Reshaping a minibinder for holo-[acyl-carrier-protein] synthase

A surface that mixes charged and greasy side chains poses an awkward chemical problem: a binder gains by covering nonpolar atoms, but pays for every polar group it strips of water and leaves unpaired. This site on holo-[acyl-carrier-protein] synthase from a Marinimicrobia bacterium is such a surface, with lysines and acidic residues scattered among valines, leucine and isoleucines.

The target sequence: MIFVGTDIVPINRIEKLIKEKGTHFLNHVFTKLEQNICDGKNSPSIHYSGKFAAKEAVKKALLSAKSFPHIPVKSIVIQNDTDGTPVVQIVKDEIIYKQLIVSISHAGEYATATAILELE

The starting 90-residue minibinder: QNIAVKLFKEDGEEVAELSERTLKRAMEAAKANGGRPIEVLARKMGKNEDDFDVVPLRVELVDGEFKFTIVDMKGKEIDKVSRIERVPVQ

Every structure and binding effect described here is computed rather than measured. Each trial makes one or more swaps in the best binder so far, called the incumbent.

The first trial is Pro88Lys, and binding to the target is predicted to persist about unchanged. Neither side chain makes lasting contact from this position in the binder's seventh strand. Elsewhere, binder Ser19 loses its backbone hydrogen bond to target Asp93, at no evident cost. The starting design remains the incumbent.

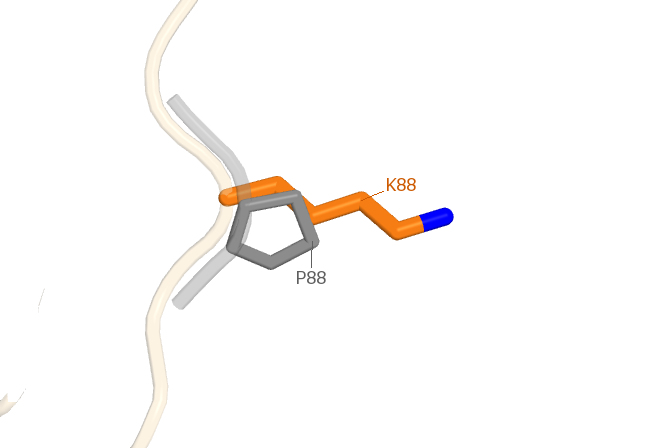
Pro88Lys, with the old side chain gray and the new one orange; target residues, blue in these close-ups, are too distant to appear here. Dashes in these pictures mark polar contacts in a single prediction; the text counts only contacts that most of the models share.

Variant Leu41Lys, modelled against the target, shows a large loss in affinity. Leu41, in the binder's third strand, rests against target Val77, Gln79 and Gln89 and makes a backbone hydrogen bond to Gln89. With lysine, no reliable bound arrangement emerges. The likely reason is the cost of pushing a charge into a partly nonpolar contact. Leucine stays.

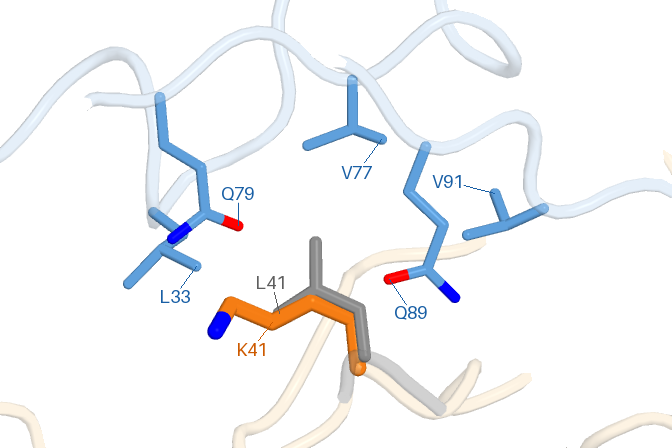
Leu41Lys beside target Leu33, Val77, Gln79, Gln89 and Val91.

Ser19Thr, when placed in the incumbent, shifts predicted binding favorably. Serine in this binder loop touches and hydrogen-bonds to target Asp93, whereas threonine lies against target Glu94. Binder Glu20 and Arg21 gain backbone hydrogen bonds to Glu94, and binder Arg43 meets target Lys92. Threonine's branched side chain restricts the backbone, which may settle the start of the first helix against the target loop. The swap is carried forward.

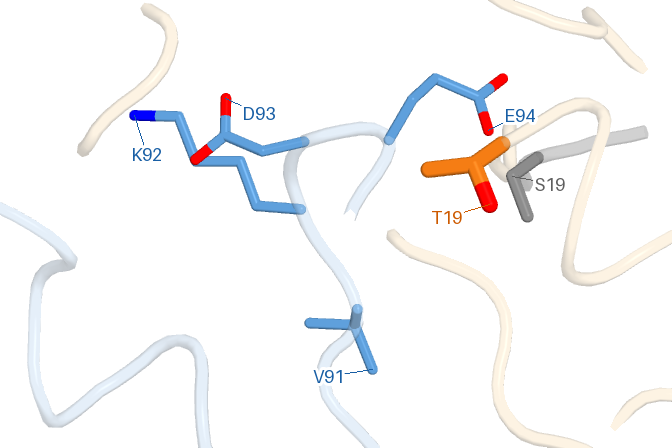
Ser19Thr beside target Val91, Lys92, Asp93 and Glu94.

Should Asn2His, Arg21Lys, Leu41Ile and Pro56Ser be adopted, the target is expected to be held far more weakly. In the incumbent, Asn2 touches target Glu94, Arg21 hydrogen-bonds to target Glu94, Ile95 and Tyr97, Leu41 covers the target strands, and Pro56 meets target Leu33. The variant has no dependable pose and is dropped. Even conservative-looking swaps may add up, though none can be singled out.

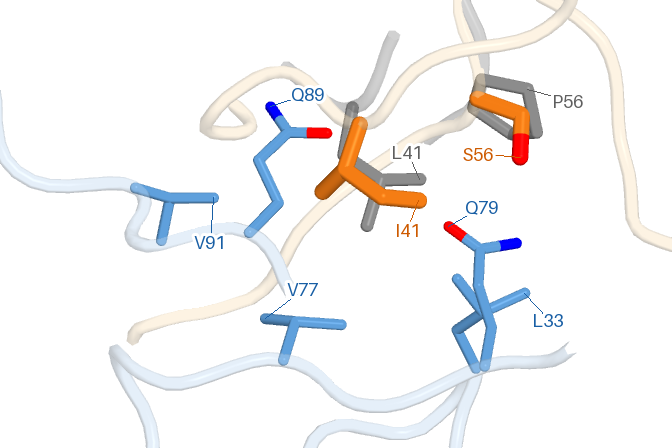
Leu41Ile and Pro56Ser near target Leu33, Val77, Gln79, Gln89 and Val91.

For the variant with Thr19Tyr, Arg21Ile, Leu41Ile and Glu49Met, computed binding deteriorates sharply. Binder Tyr19 hydrogen-bonds to the target backbone from Lys92 to Glu94, and binder Ile41 keeps the bond to target Gln89. However, Ile21 and Met49 in the binder make no lasting contact, and its Glu20 and Arg43 lose their hydrogen bonds. New contacts in one place apparently fail to repay losses nearby, and the incumbent stands.

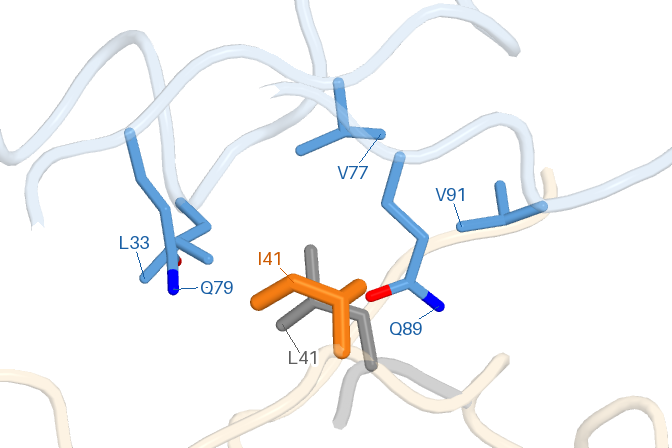
Leu41Ile among target Leu33, Val77, Gln79, Gln89 and Val91.

Variant Phe52Gln gives a large predicted loss in affinity. Phe52, in the binder's fourth strand, lies against target Lys74, Ser75 and Val91, with a backbone hydrogen bond to Lys74. Glutamine only grazes the surface and loses that bond, while hydrogen bonds to target Glu94 and Val91 vanish elsewhere. The ring probably helps seat the strand, and it is retained.

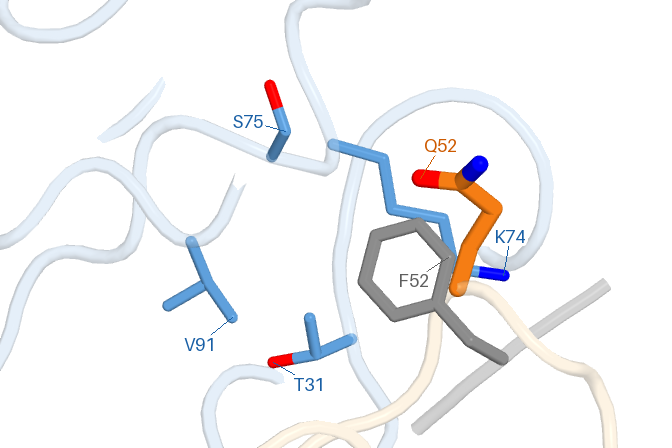
Phe52Gln beside target Thr31, Lys74, Ser75 and Val91.

Glu20Val, Glu49His, Asp50Glu and Met73Gln together shift modelled binding unfavorably. Binder position 20 loses its backbone bond to target Glu94, and loop positions 49 and 50 lose their faint contacts with target lysines. Binder Gln73 gains hydrogen bonds to target Leu33 and Asn36 but gives up methionine's contact with target Ile37. The cost cannot be assigned to one swap, and none is kept.

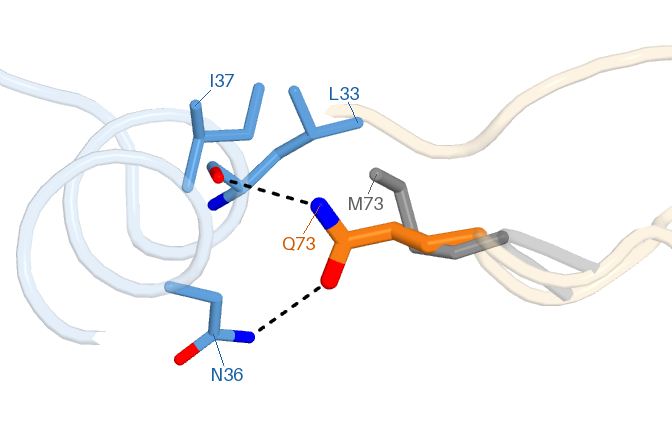
Met73Gln beside target Leu33, Asn36 and Ile37.

With Arg21Tyr, Arg25Tyr, Arg43Trp and Phe52Glu, the target is predicted to be held more weakly. The arginines' hydrogen bonds to the target backbone at Val91, Ile95, Tyr97 and Lys98 disappear, the binder shifts, and its Leu41 loses the bond to target Gln89. Binder Glu52 keeps the backbone bond to target Lys74, unlike the earlier glutamine, and forms a salt bridge with target Lys92. That pairing does not rescue the set, which is discarded.

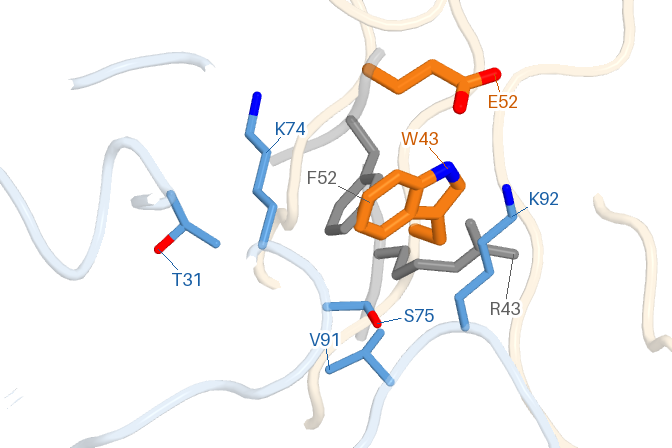
Arg43Trp and Phe52Glu near target Lys74, Ser75, Val91 and Lys92.

For the Glu49Arg variant, predicted binding deteriorates. Glutamate in this binder loop only brushes target Lys92, but arginine puts a positive charge next to that lysine. Repulsion plausibly outweighs a new salt bridge between binder Arg25 and target Glu120, since charges act without close packing. Glutamate stays.

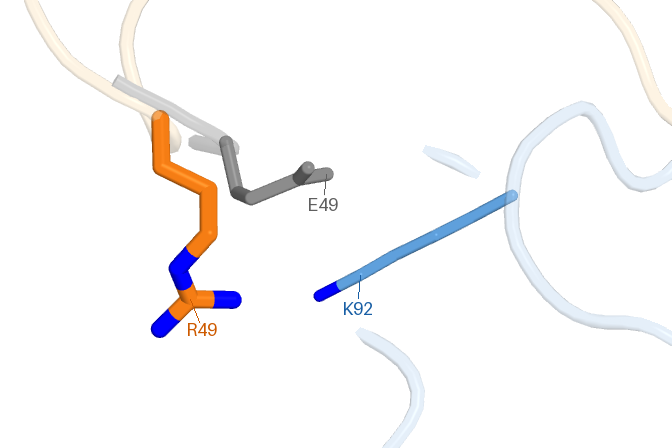
Glu49Arg beside target Lys92.

Variant Ile84Val shows essentially no change in computed affinity. The swap trims one carbon from the binder's seventh strand, where neither residue engages the target. It is not adopted.

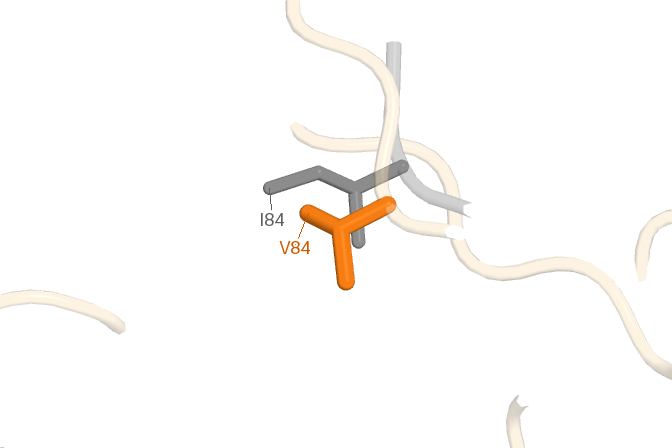
Ile84Val, with no target residue near enough to draw.

Asn2Ile, Arg21Ile, Arg25Phe and Glu49Met, placed in the incumbent, shift predicted binding very unfavorably. All replace polar side chains with greasy ones, including the helix arginines that hydrogen-bond to the target backbone at Ile95, Tyr97 and Lys98. Losing those donors may contribute, but no trustworthy complex remains to inspect. The set is dropped.

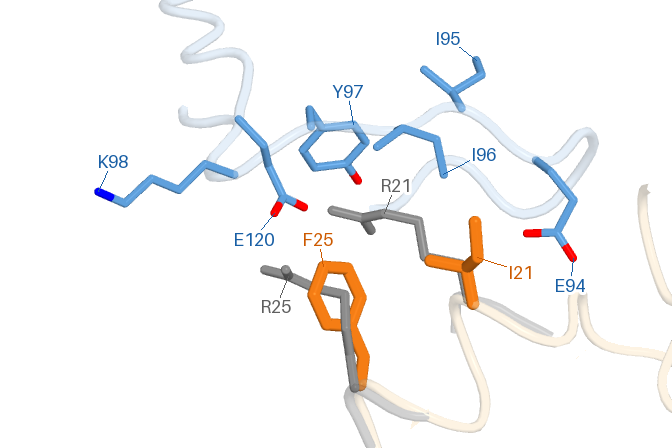
Arg21Ile and Arg25Phe laid onto the incumbent's pose, near target Glu94 through Lys98 and Glu120.

Should Gly34Lys be adopted, the target is expected to be held about equally tightly. This binder loop position makes no persistent contact before or after, so the added charge seems to find no partner. The incumbent is unchanged.

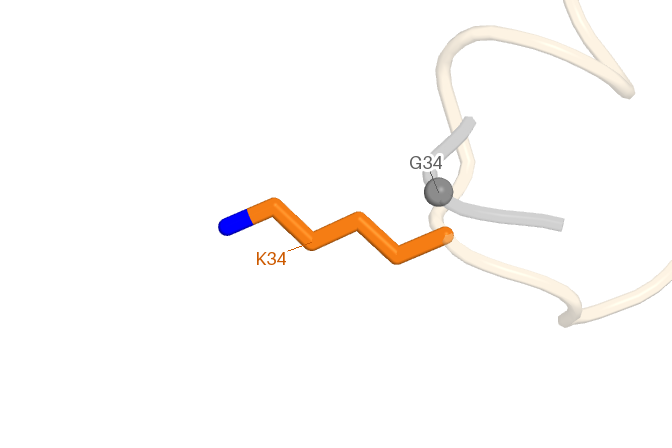
Gly34Lys, with no target residue near enough to draw.

For Pro56Val, modelled binding deteriorates. Proline in the binder's fourth strand touches target Leu33, and valine, although also nonpolar, does not. Binder Glu20 and Arg21 also lose their backbone bonds to target Glu94. The shape and rigidity of the ring may matter more here than greasiness, and proline stays.

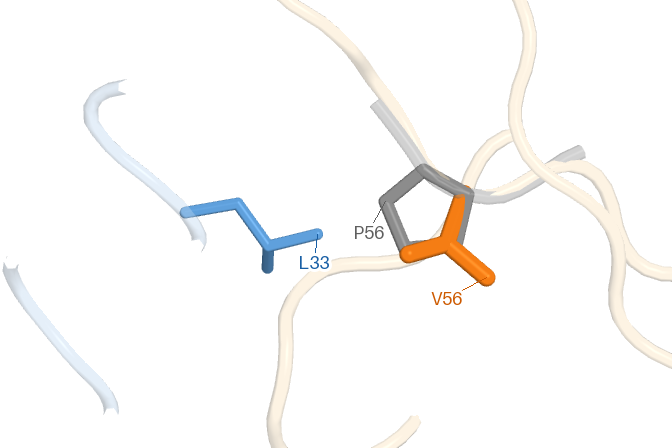
Pro56Val beside target Leu33.

The variant combining Asn2Asp, Glu49Gln, Asp53Tyr and Val54Thr suffers a large predicted loss in affinity. In the incumbent, Asp53 hydrogen-bonds to the backbone of target Lys32, and Val54 nestles among target Thr31, Leu33, Val77 and Val91. The variant cannot be placed with confidence and is discarded. A hydroxyl in that greasy patch is one suspect and the bulky tyrosine another, but neither is tested alone.

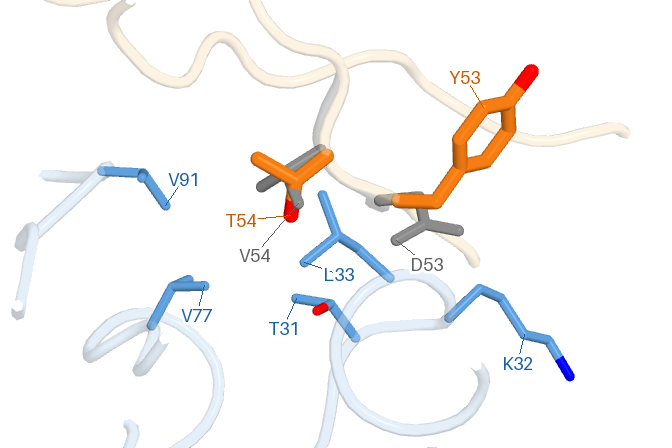
Val54Thr and Asp53Tyr laid onto the incumbent's pose, near target Thr31, Lys32, Leu33, Val77 and Val91.

Arg43His leaves computed binding about where it was. In the binder's third strand, histidine keeps arginine's contact with target Lys92 but loses its packing and hydrogen bond with target Val91. Binder Met45, Glu49 and Phe52 gain contacts with that lysine, which may compensate. Arginine is retained.

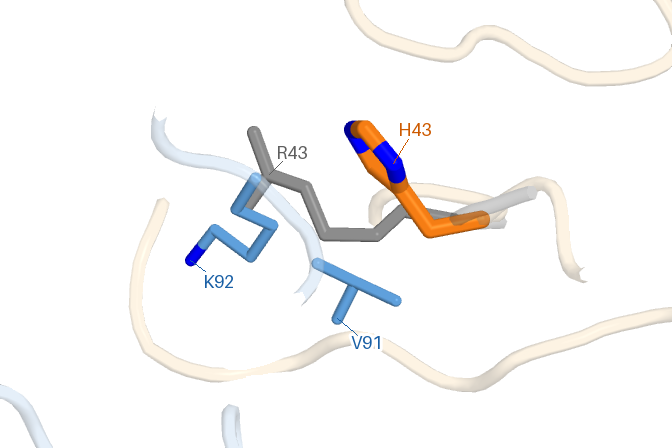
Arg43His beside target Val91 and Lys92.

Should Asn2Asp, Glu20Lys, Arg21Leu and Asp53Glu be adopted, the target is predicted to be held more tightly. Binder Asp2 lets go of target Glu94, while binder Lys20 now rests against it, replacing a like charge with an opposite one. Binder Leu21 gives up arginine's bonds to the backbone of target Ile95 and Tyr97, yet keeps the backbone bond to Glu94 and the packing against Ile96 and Tyr97. Binder Glu53, one carbon longer than aspartate, still holds target Lys32 and adds a salt bridge to target Lys74. Better charge matching is a reasonable explanation, although no single swap can claim the gain. All four are carried forward.

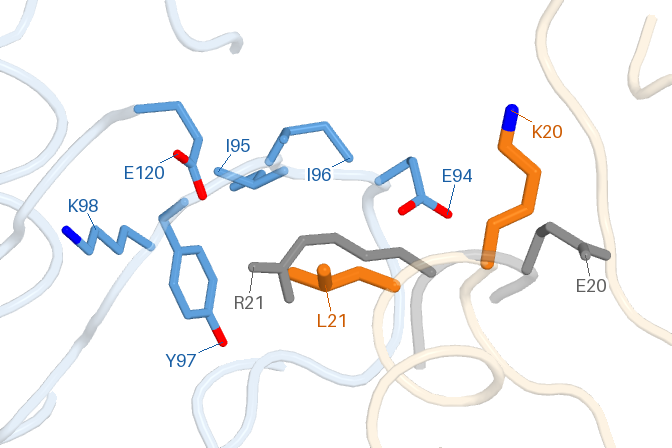
Arg21Leu and Glu20Lys near target Glu94 through Lys98 and Glu120.

For the Phe52Trp variant, predicted binding improves over this new incumbent. Tryptophan preserves the backbone bond to target Lys74 and the contacts with target Lys74, Ser75 and Val91, and it also reaches Lys92. Lysine has a long hydrocarbon stem, so the broader ring probably covers more nonpolar surface without unseating the strand. The swap is kept.

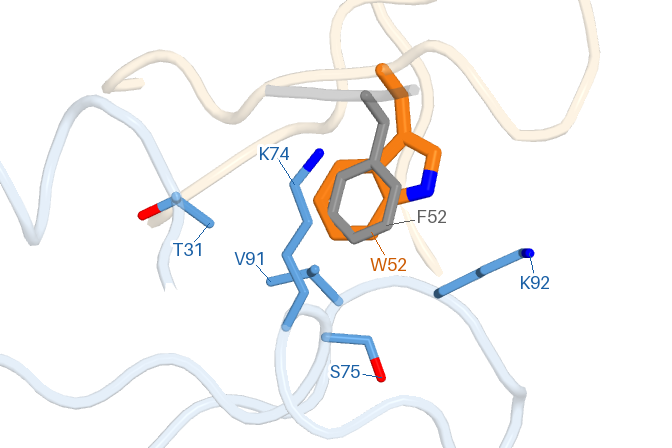
Phe52Trp among target Thr31, Lys74, Ser75, Val91 and Lys92.

The best design overall carries Asn2Asp, Ser19Thr, Glu20Lys, Arg21Leu, Phe52Trp and Asp53Glu. It is predicted to bind far better than the start, with a confidently modelled interface.

Its sequence: QDIAVKLFKEDGEEVAELTKLTLKRAMEAAKANGGRPIEVLARKMGKNEDDWEVVPLRVELVDGEFKFTIVDMKGKEIDKVSRIERVPVQ

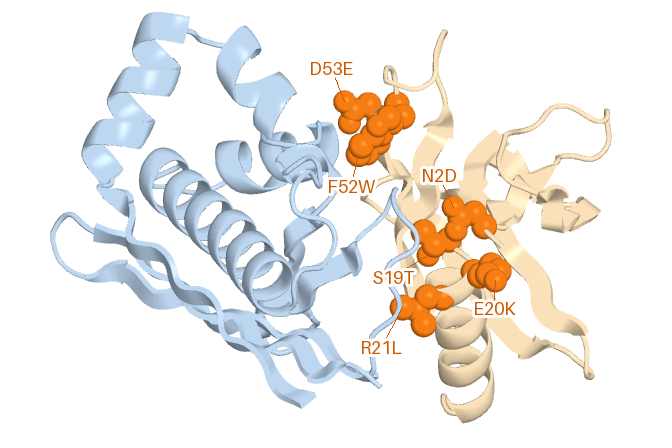
The final complex, with the target pale blue, the binder pale orange and the side chains that differ from the start as orange spheres.

For this target, the predictions favor a nonpolar center on the binder's strands: leucine at 41 against target Val77, Gln79 and Gln89, a large aromatic at 52 between target Lys74 and Val91, and probably valine at 54 beside target Leu33. Proline is preferred to valine at 56, although its own contact is not evident in the final complex.

Around that center, they favor threonine at binder position 19 and a helix whose first residues make backbone hydrogen bonds to target Glu94. Lysine at 20, leucine at 21 and glutamate at 53 are supported as part of a group. Binder Arg25 and Arg43 supply hydrogen bonds to the target backbone, though histidine does about as well at 43.

The predictions disfavor lysine at binder position 41, glutamine at 52, a positive charge at 49 next to target Lys92, and sets of swaps that strip out both helix arginines. The swaps tried away from the interface, at 34, 84 and 88, bring no predicted benefit.